# Binding an aromatic surface of TsaE

An asparagine flanked by phenylalanines marks a surface loop of the target, the tRNA threonylcarbamoyladenosine biosynthesis protein TsaE from Mycoplasmatota. Nearby lie an aromatic strand and an acidic helix, and a 74-residue minibinder sets two helices against this surface. All structures and binding outcomes here are computed predictions, untested by experiment.

Target sequence: MNLKHIAKNYHFCQQIISKTCFDLEIIFNLIISKKIQFIYLVGPYGSGKTDFTKKFARKIGIKDKIISPSFNFMFAYENLVHIDLDNFSSKLDEFQDYFDQNFVVIEWANKLEEFSQNSILINFEIITPNSRKIKFCWN

Starting binder: MLPGDEGAYRVVDREYRRVRAQFRAAQRRVIDAAGRGDSPERILELRIEQRRLFKVWIAVRRRKRAIEARIEAQ

Predicted structure:
Amino acid sequence: MNLKHIAKNYHFCQQIISKTCFDLEIIFNLIISKKIQFIYLVGPYGSGKTDFTKKFARKIGIKDKIISPSFNFMFAYENLVHIDLDNFSSKLDEFQDYFDQNFVVIEWANKLEEFSQNSILINFEIITPNSRKIKFCWN
Amino acid sequence: MLPGDEGAYRVVDREYRRVRAQFRAAQRRVIDAAGRGDSPERILELRIEQRRLFKVWIAVRRRKRAIEARIEAQ
């Protein structure tokens, strides 16, 4: 589904330029304070999707090492499920048994056909090797 | 529910629970190996096995869901 079409399902959008991990705190605090369950990450390889997930996991107290799910499709941690749809051609509901009360981080979420009302859409654009433009939309 | 459906459900549900447990254990092995700093070769071996078990789990889950849908349609 086209990103512009997906973004129309959200009432609020904001954009930031991220150069360091500290720039992500506004997004982490938004997710936590609004209790947003589904975190949709979209952007090219190397744009920071897995790095975002690692830092978010640290923020919510996960002690395990966060492993990219690109080869494995999914890793489940305490309070976080991390899914990569890049090479997975089936529906998100295949993972439904793991959702429960967990945060659900989904990389390559532009491949979804349906989006949860309790979600945030985060688009990563590479500006320079050391900076990203991050647009995030929520309700 | 038809009598044959009850037996089929019990069989697939038992298989589902078994493969889900195997998959969960494989996930834990990858995470723990990465946390210990095991060799890239060892971590890759564990990731390959976890990926295999993921696919087994999905296949069994799909069979279980199909039986559930058949029962619900009756």

Each round edits the working design, the best binder so far. Edited positions always belong to the binder.

## The strand and its neighboring loops

Round 1 makes R20M+I31F in the first helix. Arg20 only grazes target Asp97 and Tyr98, while Ile31 nestles among target Asp64, Ile67, Phe75 and Tyr77. Once the pair is introduced, the predicted interaction weakens. The binder shifts pose, leaving Phe31 against only target Phe75 and Met20 brushing target Glu78. The ring may fit the isoleucine's niche poorly, though neither edit is tested alone.

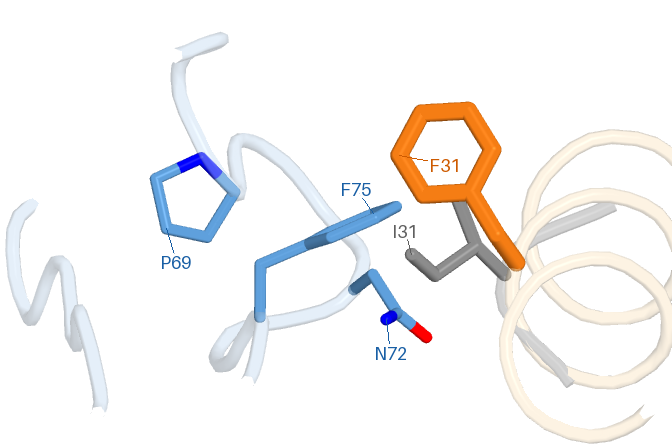
I31F near target Pro69, Asn72 and Phe75, with the old binder laid onto the new pose, the old side chain gray, the new one orange and target residues blue. Only one of the repeated predictions is pictured each time, with dashes for its possible hydrogen bonds; the text goes by what most predictions agree on, which may be fewer bonds.

Round 2 makes R47Y in the second helix. Arg47 lies against target Phe71 and Asn72, hydrogen bonding to Asn72 and the Ser68 backbone. Introducing the edit greatly decreases predicted affinity. No reliable pose emerges, suggesting that a rigid ring cannot follow this loop as a flexible polar chain does.

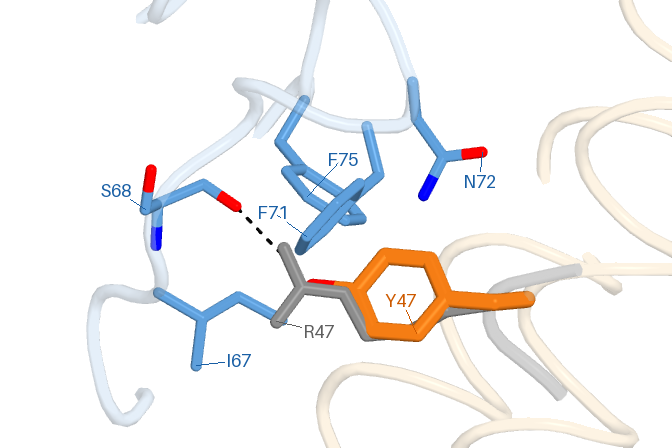
R47Y beside target Ser68, Phe71 and Asn72.

Round 3 combines V30I+R47Y, changing Val30, which touches target Phe75, along with the same loop-bound arginine. Grafting both onto the working design sharply loosens its modelled grip. Again the binder cannot be placed with confidence. R47Y does this alone, so little can be inferred about V30I.

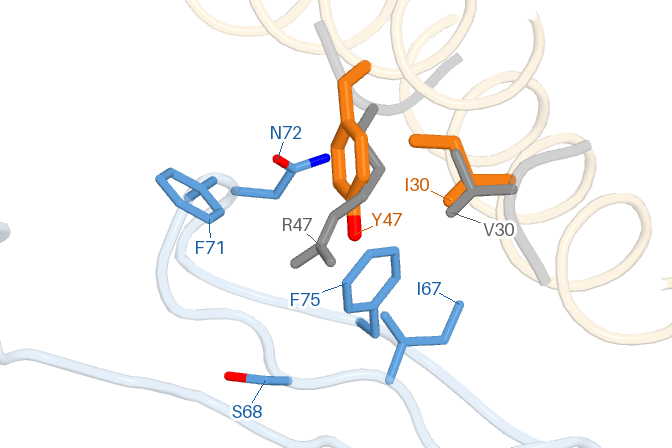
V30I+R47Y with target Phe71, Asn72 and Phe75.

Round 4 makes I31F+I58K. Ile31 fills its niche by target Ile67 and Tyr77, and Ile58 rests on target Glu94. Here the edits lower predicted binding. In an altered pose, Phe31 meets target Asn72 and Phe75, and Lys58 meets target Asp100. Both designs carrying Phe31 have moved, which points to its bulk without isolating it.

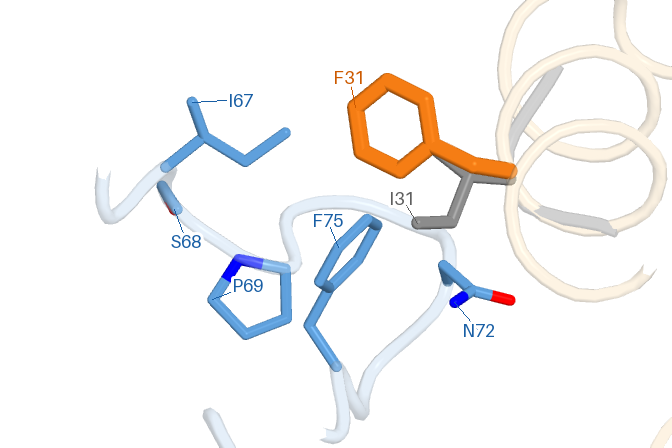
I31F near target Ile67, Asn72 and Phe75, with the old binder laid onto the new pose.

Round 5 tests V30I alone, enlarging the valine that touches target Phe75. With this edit, the computed interaction weakens. Ile30 keeps that contact, but binder Arg51 loses its hydrogen bond to the target Phe71 backbone and its contact with Phe73, while binder Trp57 and Ile58 gain contact with target Phe95. The extra carbon may nudge the second helix out of position.

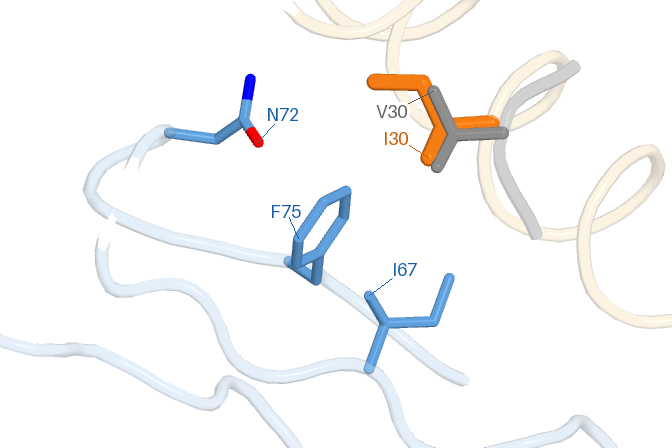
V30I beside target Ile67, Asn72 and Phe75.

## The aromatic loop and the strand backbone

Round 6 makes Q50I+R62F. Gln50 hydrogen bonds to target Asn72, while Arg62 bonds to target Ser90 and forms a salt bridge with Glu94. Introducing the pair decreases expected affinity. Ile50 lies against target Asn72 and Phe75, and Phe62 finds no lasting partner. The added nonpolar contact probably fails to repay the lost polar bonds.

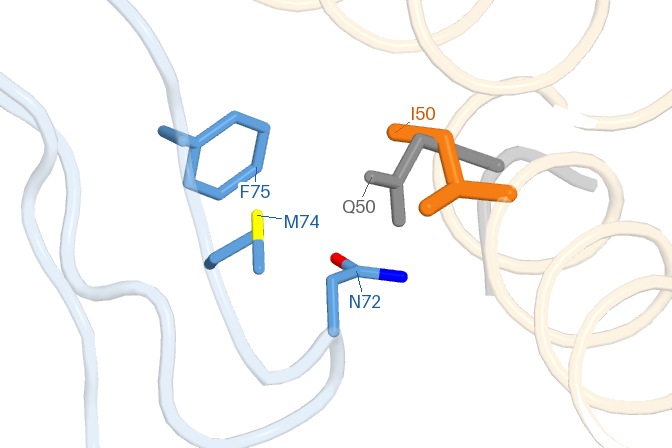
Q50I with target Asn72, Met74 and Phe75.

Round 7 makes V30W+R51D. Val30 touches target Phe75, and Arg51 spans target Phe71 and Phe73 while bonding to the Phe71 backbone. Grafting these edits on greatly loosens the predicted grip. No dependable pose remains to explain why, although crowding at position 30 and a short acid facing aromatic rings are both plausible causes.

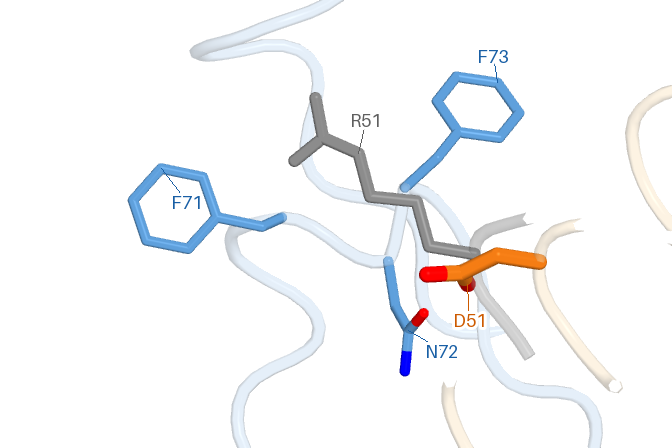
R51D beside target Phe71, Asn72 and Phe73.

Round 8 makes A34L+R51T, changing Ala34, which touches target Ile67, and the arginine across target Phe71 and Phe73. Here predicted binding falls steeply. Leu34 still meets Ile67, but binder Ile31 no longer does. Thr51 hydrogen bonds to target Asn72 and the Phe71 backbone without covering the rings, hinting that polar bonds cannot replace a long side chain's packing.

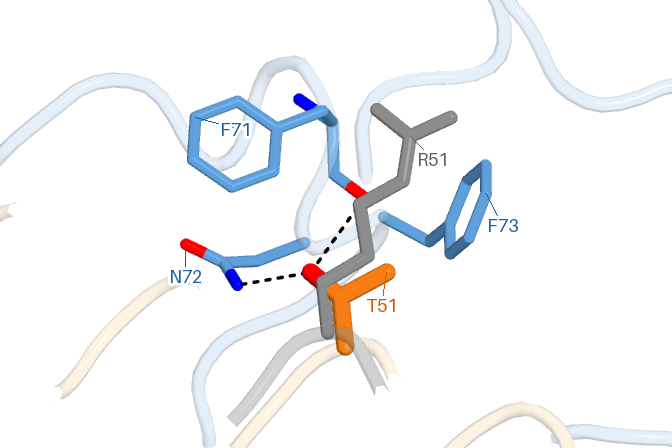
R51T beside target Phe71, Asn72 and Phe73.

Round 9 applies Q27M+R47Q to the still unchanged starting binder. Gln27 touches target Phe75 and bonds to the Met74 and Ala76 backbone, while Arg47 holds target Ser68, Phe71 and Asn72. Once both edits are introduced, the predicted interaction strengthens, and they enter the working design. Met27 settles among target Met74, Phe75, Ala76 and Tyr98. Gln47 gives up Ser68 but retains the other loop contacts, and binder Gln50 gains a bond to the target Met74 backbone. Methionine plausibly suits this nonpolar patch, though the credit cannot be divided.

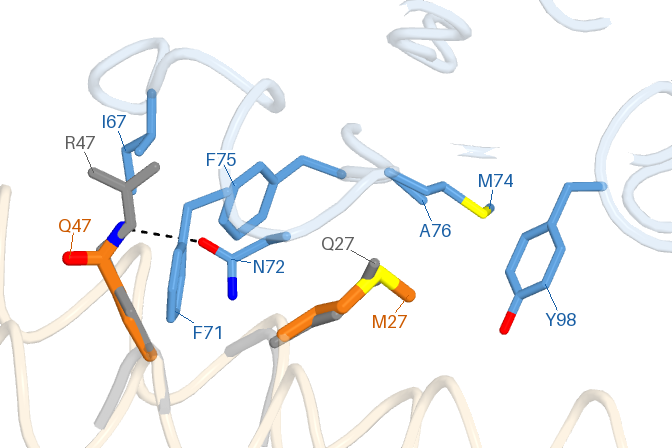
Q27M+R47Q with target Phe71, Asn72, Met74, Phe75, Ala76 and Tyr98.

## The hydrophobic center and its borders

Round 10 makes I31Q+I58Q. Ile31 occupies its niche by target Ile67, Phe75 and Tyr77, and Ile58 now touches target Phe88 and Glu94. Introducing the glutamines greatly decreases predicted affinity. Gln31 keeps only Phe75 from that niche and bonds to the target Ala76 backbone, while Gln58 bonds to target Ser90. Binder Arg28 loses its salt bridge to target Asp64. New hydrogen bonds appear a poor exchange for nonpolar packing here.

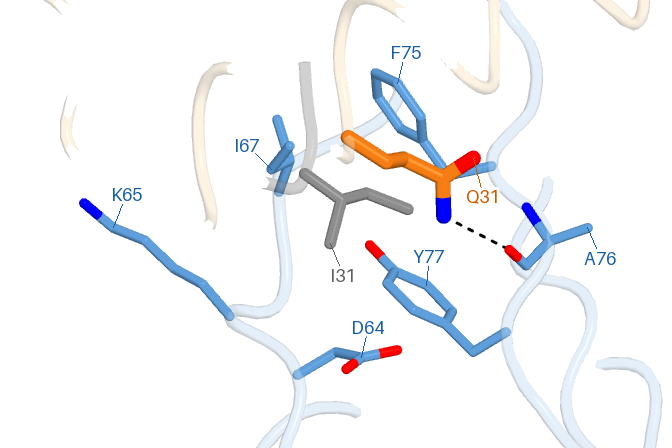
I31Q among target Asp64, Ile67, Phe75, Ala76 and Tyr77.

Round 11 makes R24F+F54P. Arg24 scarcely reaches target Tyr98, whereas Phe54 sits among target Phe73, Phe88 and Phe95. Grafting the pair onto the working design severely loosens its modelled grip. Phe24 meets target Tyr98, but binder Phe23 and Met27 lose it, and Pro54 misses target Phe95. Proline probably underfills the aromatic cluster and strains the helix, though Phe24 may contribute.

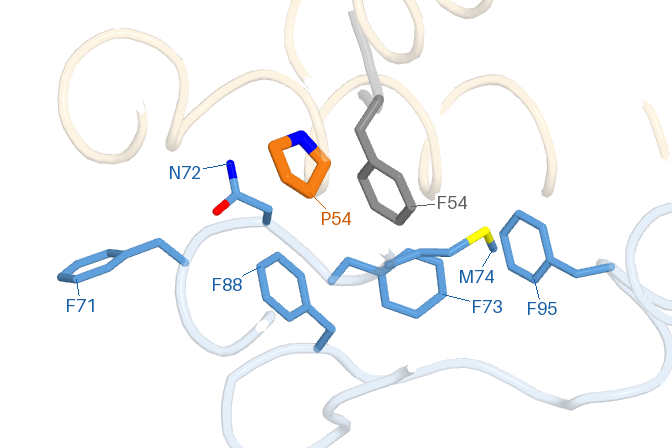
F54P among target Asn72, Phe73, Phe88 and Phe95.

Round 12 makes R28Y+Q47E. Arg28 pairs with target Asp64, and Gln47 hydrogen bonds to target Asn72. Here the edits lower computed binding substantially. Tyr28 trades the salt bridge for a bond to the target Ala76 backbone, and Glu47 stays against the loop without bonding to it. Glutamate's side chain lacks glutamine's hydrogen bond donor, which may matter alongside the lost charge pair.

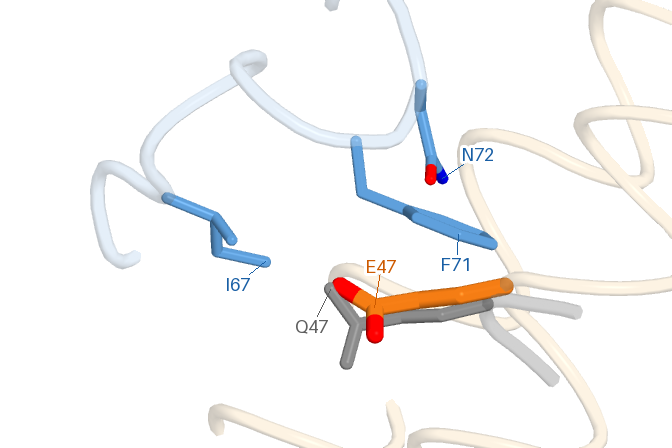
Q47E beside target Ile67, Phe71 and Asn72.

Round 13 makes Q47V+I58G, replacing the glutamine on target Phe71 and Asn72 and the isoleucine on target Phe88 and Glu94. Once these are introduced, the predicted interaction weakens greatly. Val47 merely rests on Asn72, Gly58 has no stable contact, and binder Ile48 and Arg51 lose packing against the loop's rings. Both replacements seem too short, and glycine may also destabilize the helix.

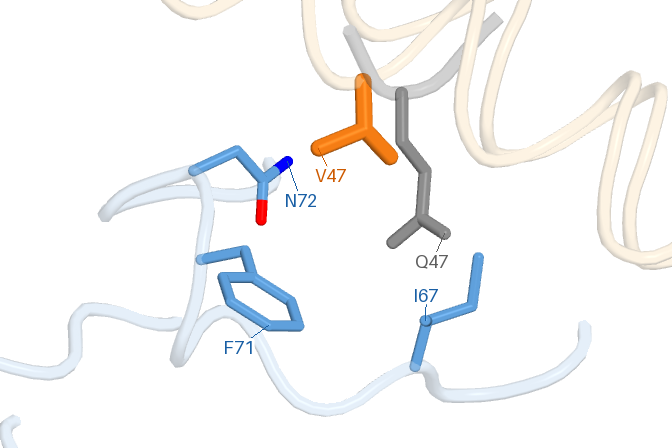
Q47V beside target Ile67, Phe71 and Asn72.

## The acidic helix and the aromatic loop

Round 14 makes Y16N, changing a tyrosine that hydrogen bonds to target Asp97. Introducing it decreases expected affinity. Asn16 makes no lasting contact, presumably for lack of reach, and a new salt bridge from binder Arg20 to Asp97 apparently does not compensate.

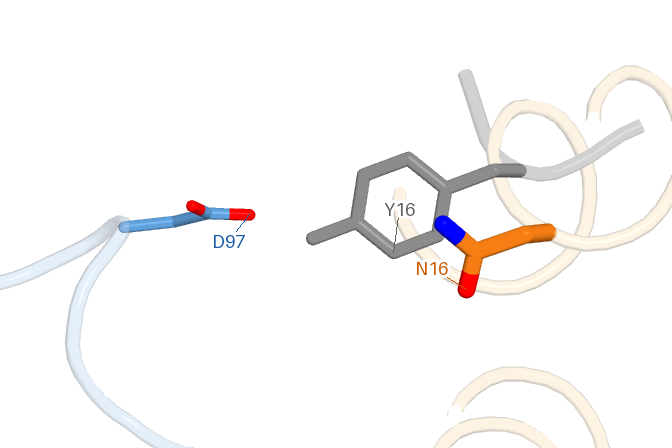
Y16N with target Asp97.

Round 15 makes Q47M+R51A. Gln47 bonds to target Asn72, and Arg51 covers target Phe71 and Phe73. Grafting both on sharply loosens the predicted grip. Met47 keeps its packing and backbone bond to Asn72 but lacks the side-chain bond, while Ala51 only skims the loop. The likely cost is a combined loss of polar anchoring and aromatic contact.

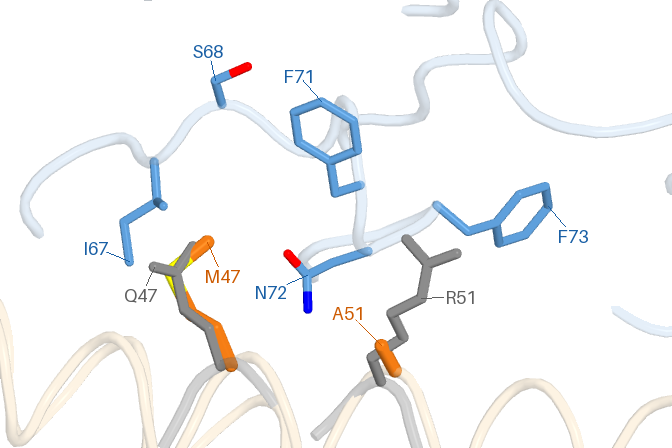
Q47M+R51A with target Phe71, Asn72 and Phe73.

Round 16 makes R24N, replacing the arginine that grazes target Tyr98. Here the edit raises predicted binding, and it joins the working design. Asn24 rests on Tyr98 and hydrogen bonds to it, while binder Arg20 settles against target Asp97 and Tyr98 and bonds to the Asp97 backbone. A small amide seems to engage the tyrosine without displacing neighboring contacts, as Phe24 may have done.

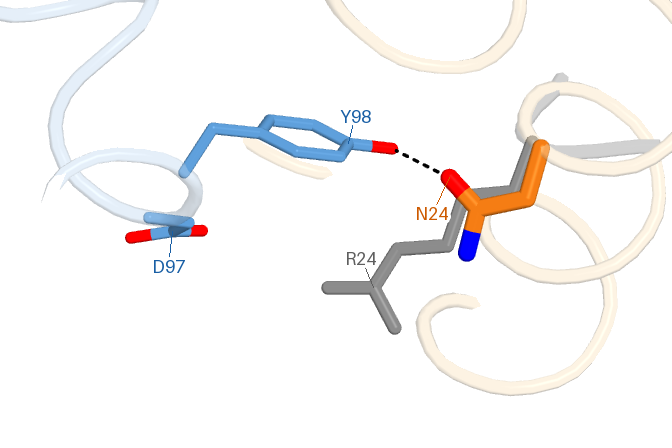
R24N beside target Asp97 and Tyr98.

Round 17 makes R51M+R62A. Arg51 holds target Phe71 and Phe73, and Arg62 holds target Ser90 and Glu94. Once the pair is introduced, the modelled interaction becomes far weaker. Met51 touches target Phe71, Asn72 and Phe88 but loses Phe73 and the backbone hydrogen bond, and Ala62 has no steady partner. Length alone may be insufficient at position 51, although the lost salt bridge at position 62 could also be responsible.

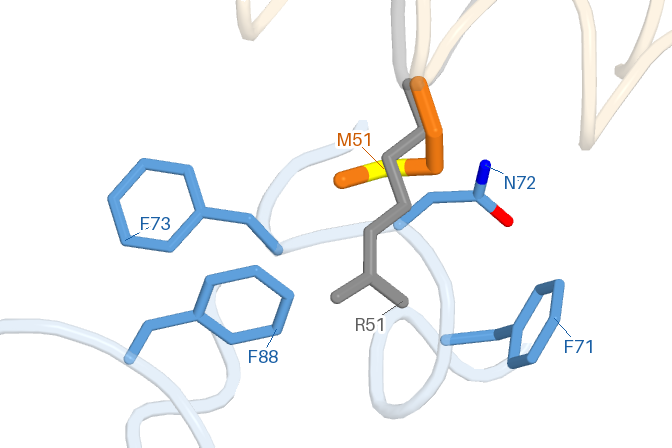
R51M with target Phe71, Asn72, Phe73 and Phe88.

## The whole interface

The best design carries R24N+Q27M+R47Q. Its interface is confidently modelled, and it is predicted to bind far better than the starting binder.

Final binder: MLPGDEGAYRVVDREYRRVRAQFNAAMRRVIDAAGRGDSPERILELQIEQRRLFKVWIAVRRRKRAIEARIEAQ

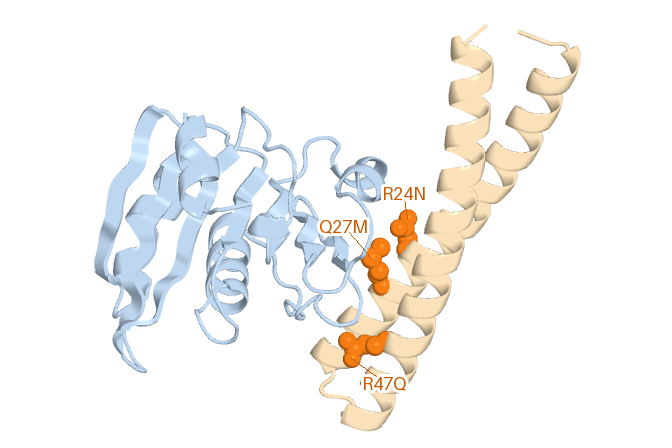
The final complex, with the target pale blue, the binder pale orange and the side chains of R24N+Q27M+R47Q as orange spheres.

At the target's Phe71 to Phe73 loop, the predictions favor flexible side chains that both pack and donate hydrogen bonds: glutamine at binder position 47 and arginine at 51. Every replacement of Arg51 fares much worse, though each accompanies another edit.

Across the center they favor closely fitted nonpolar residues, with binder Met27, Val30 and Ile31 around target Phe75, binder Phe54 in the target's phenylalanine cluster, and binder Ile58 alongside. At the borders they favor polar partners of suitable reach: binder Asn24 for target Tyr98, binder Tyr16 for target Asp97, and binder Arg28, Arg61 and Arg62 for the target's acidic side chains. Arg61 is never edited, so its role rests on modelled contacts alone.

Single edits argue against tyrosine at binder position 47, extra bulk at 30 and a short side chain at 16. With less certainty, paired edits argue against a ring or amide at 31, acidic or nonpolar residues at 47, proline at 54, glycine or polar residues at 58, and removing the arginines that pair with target Asp64 and Glu94.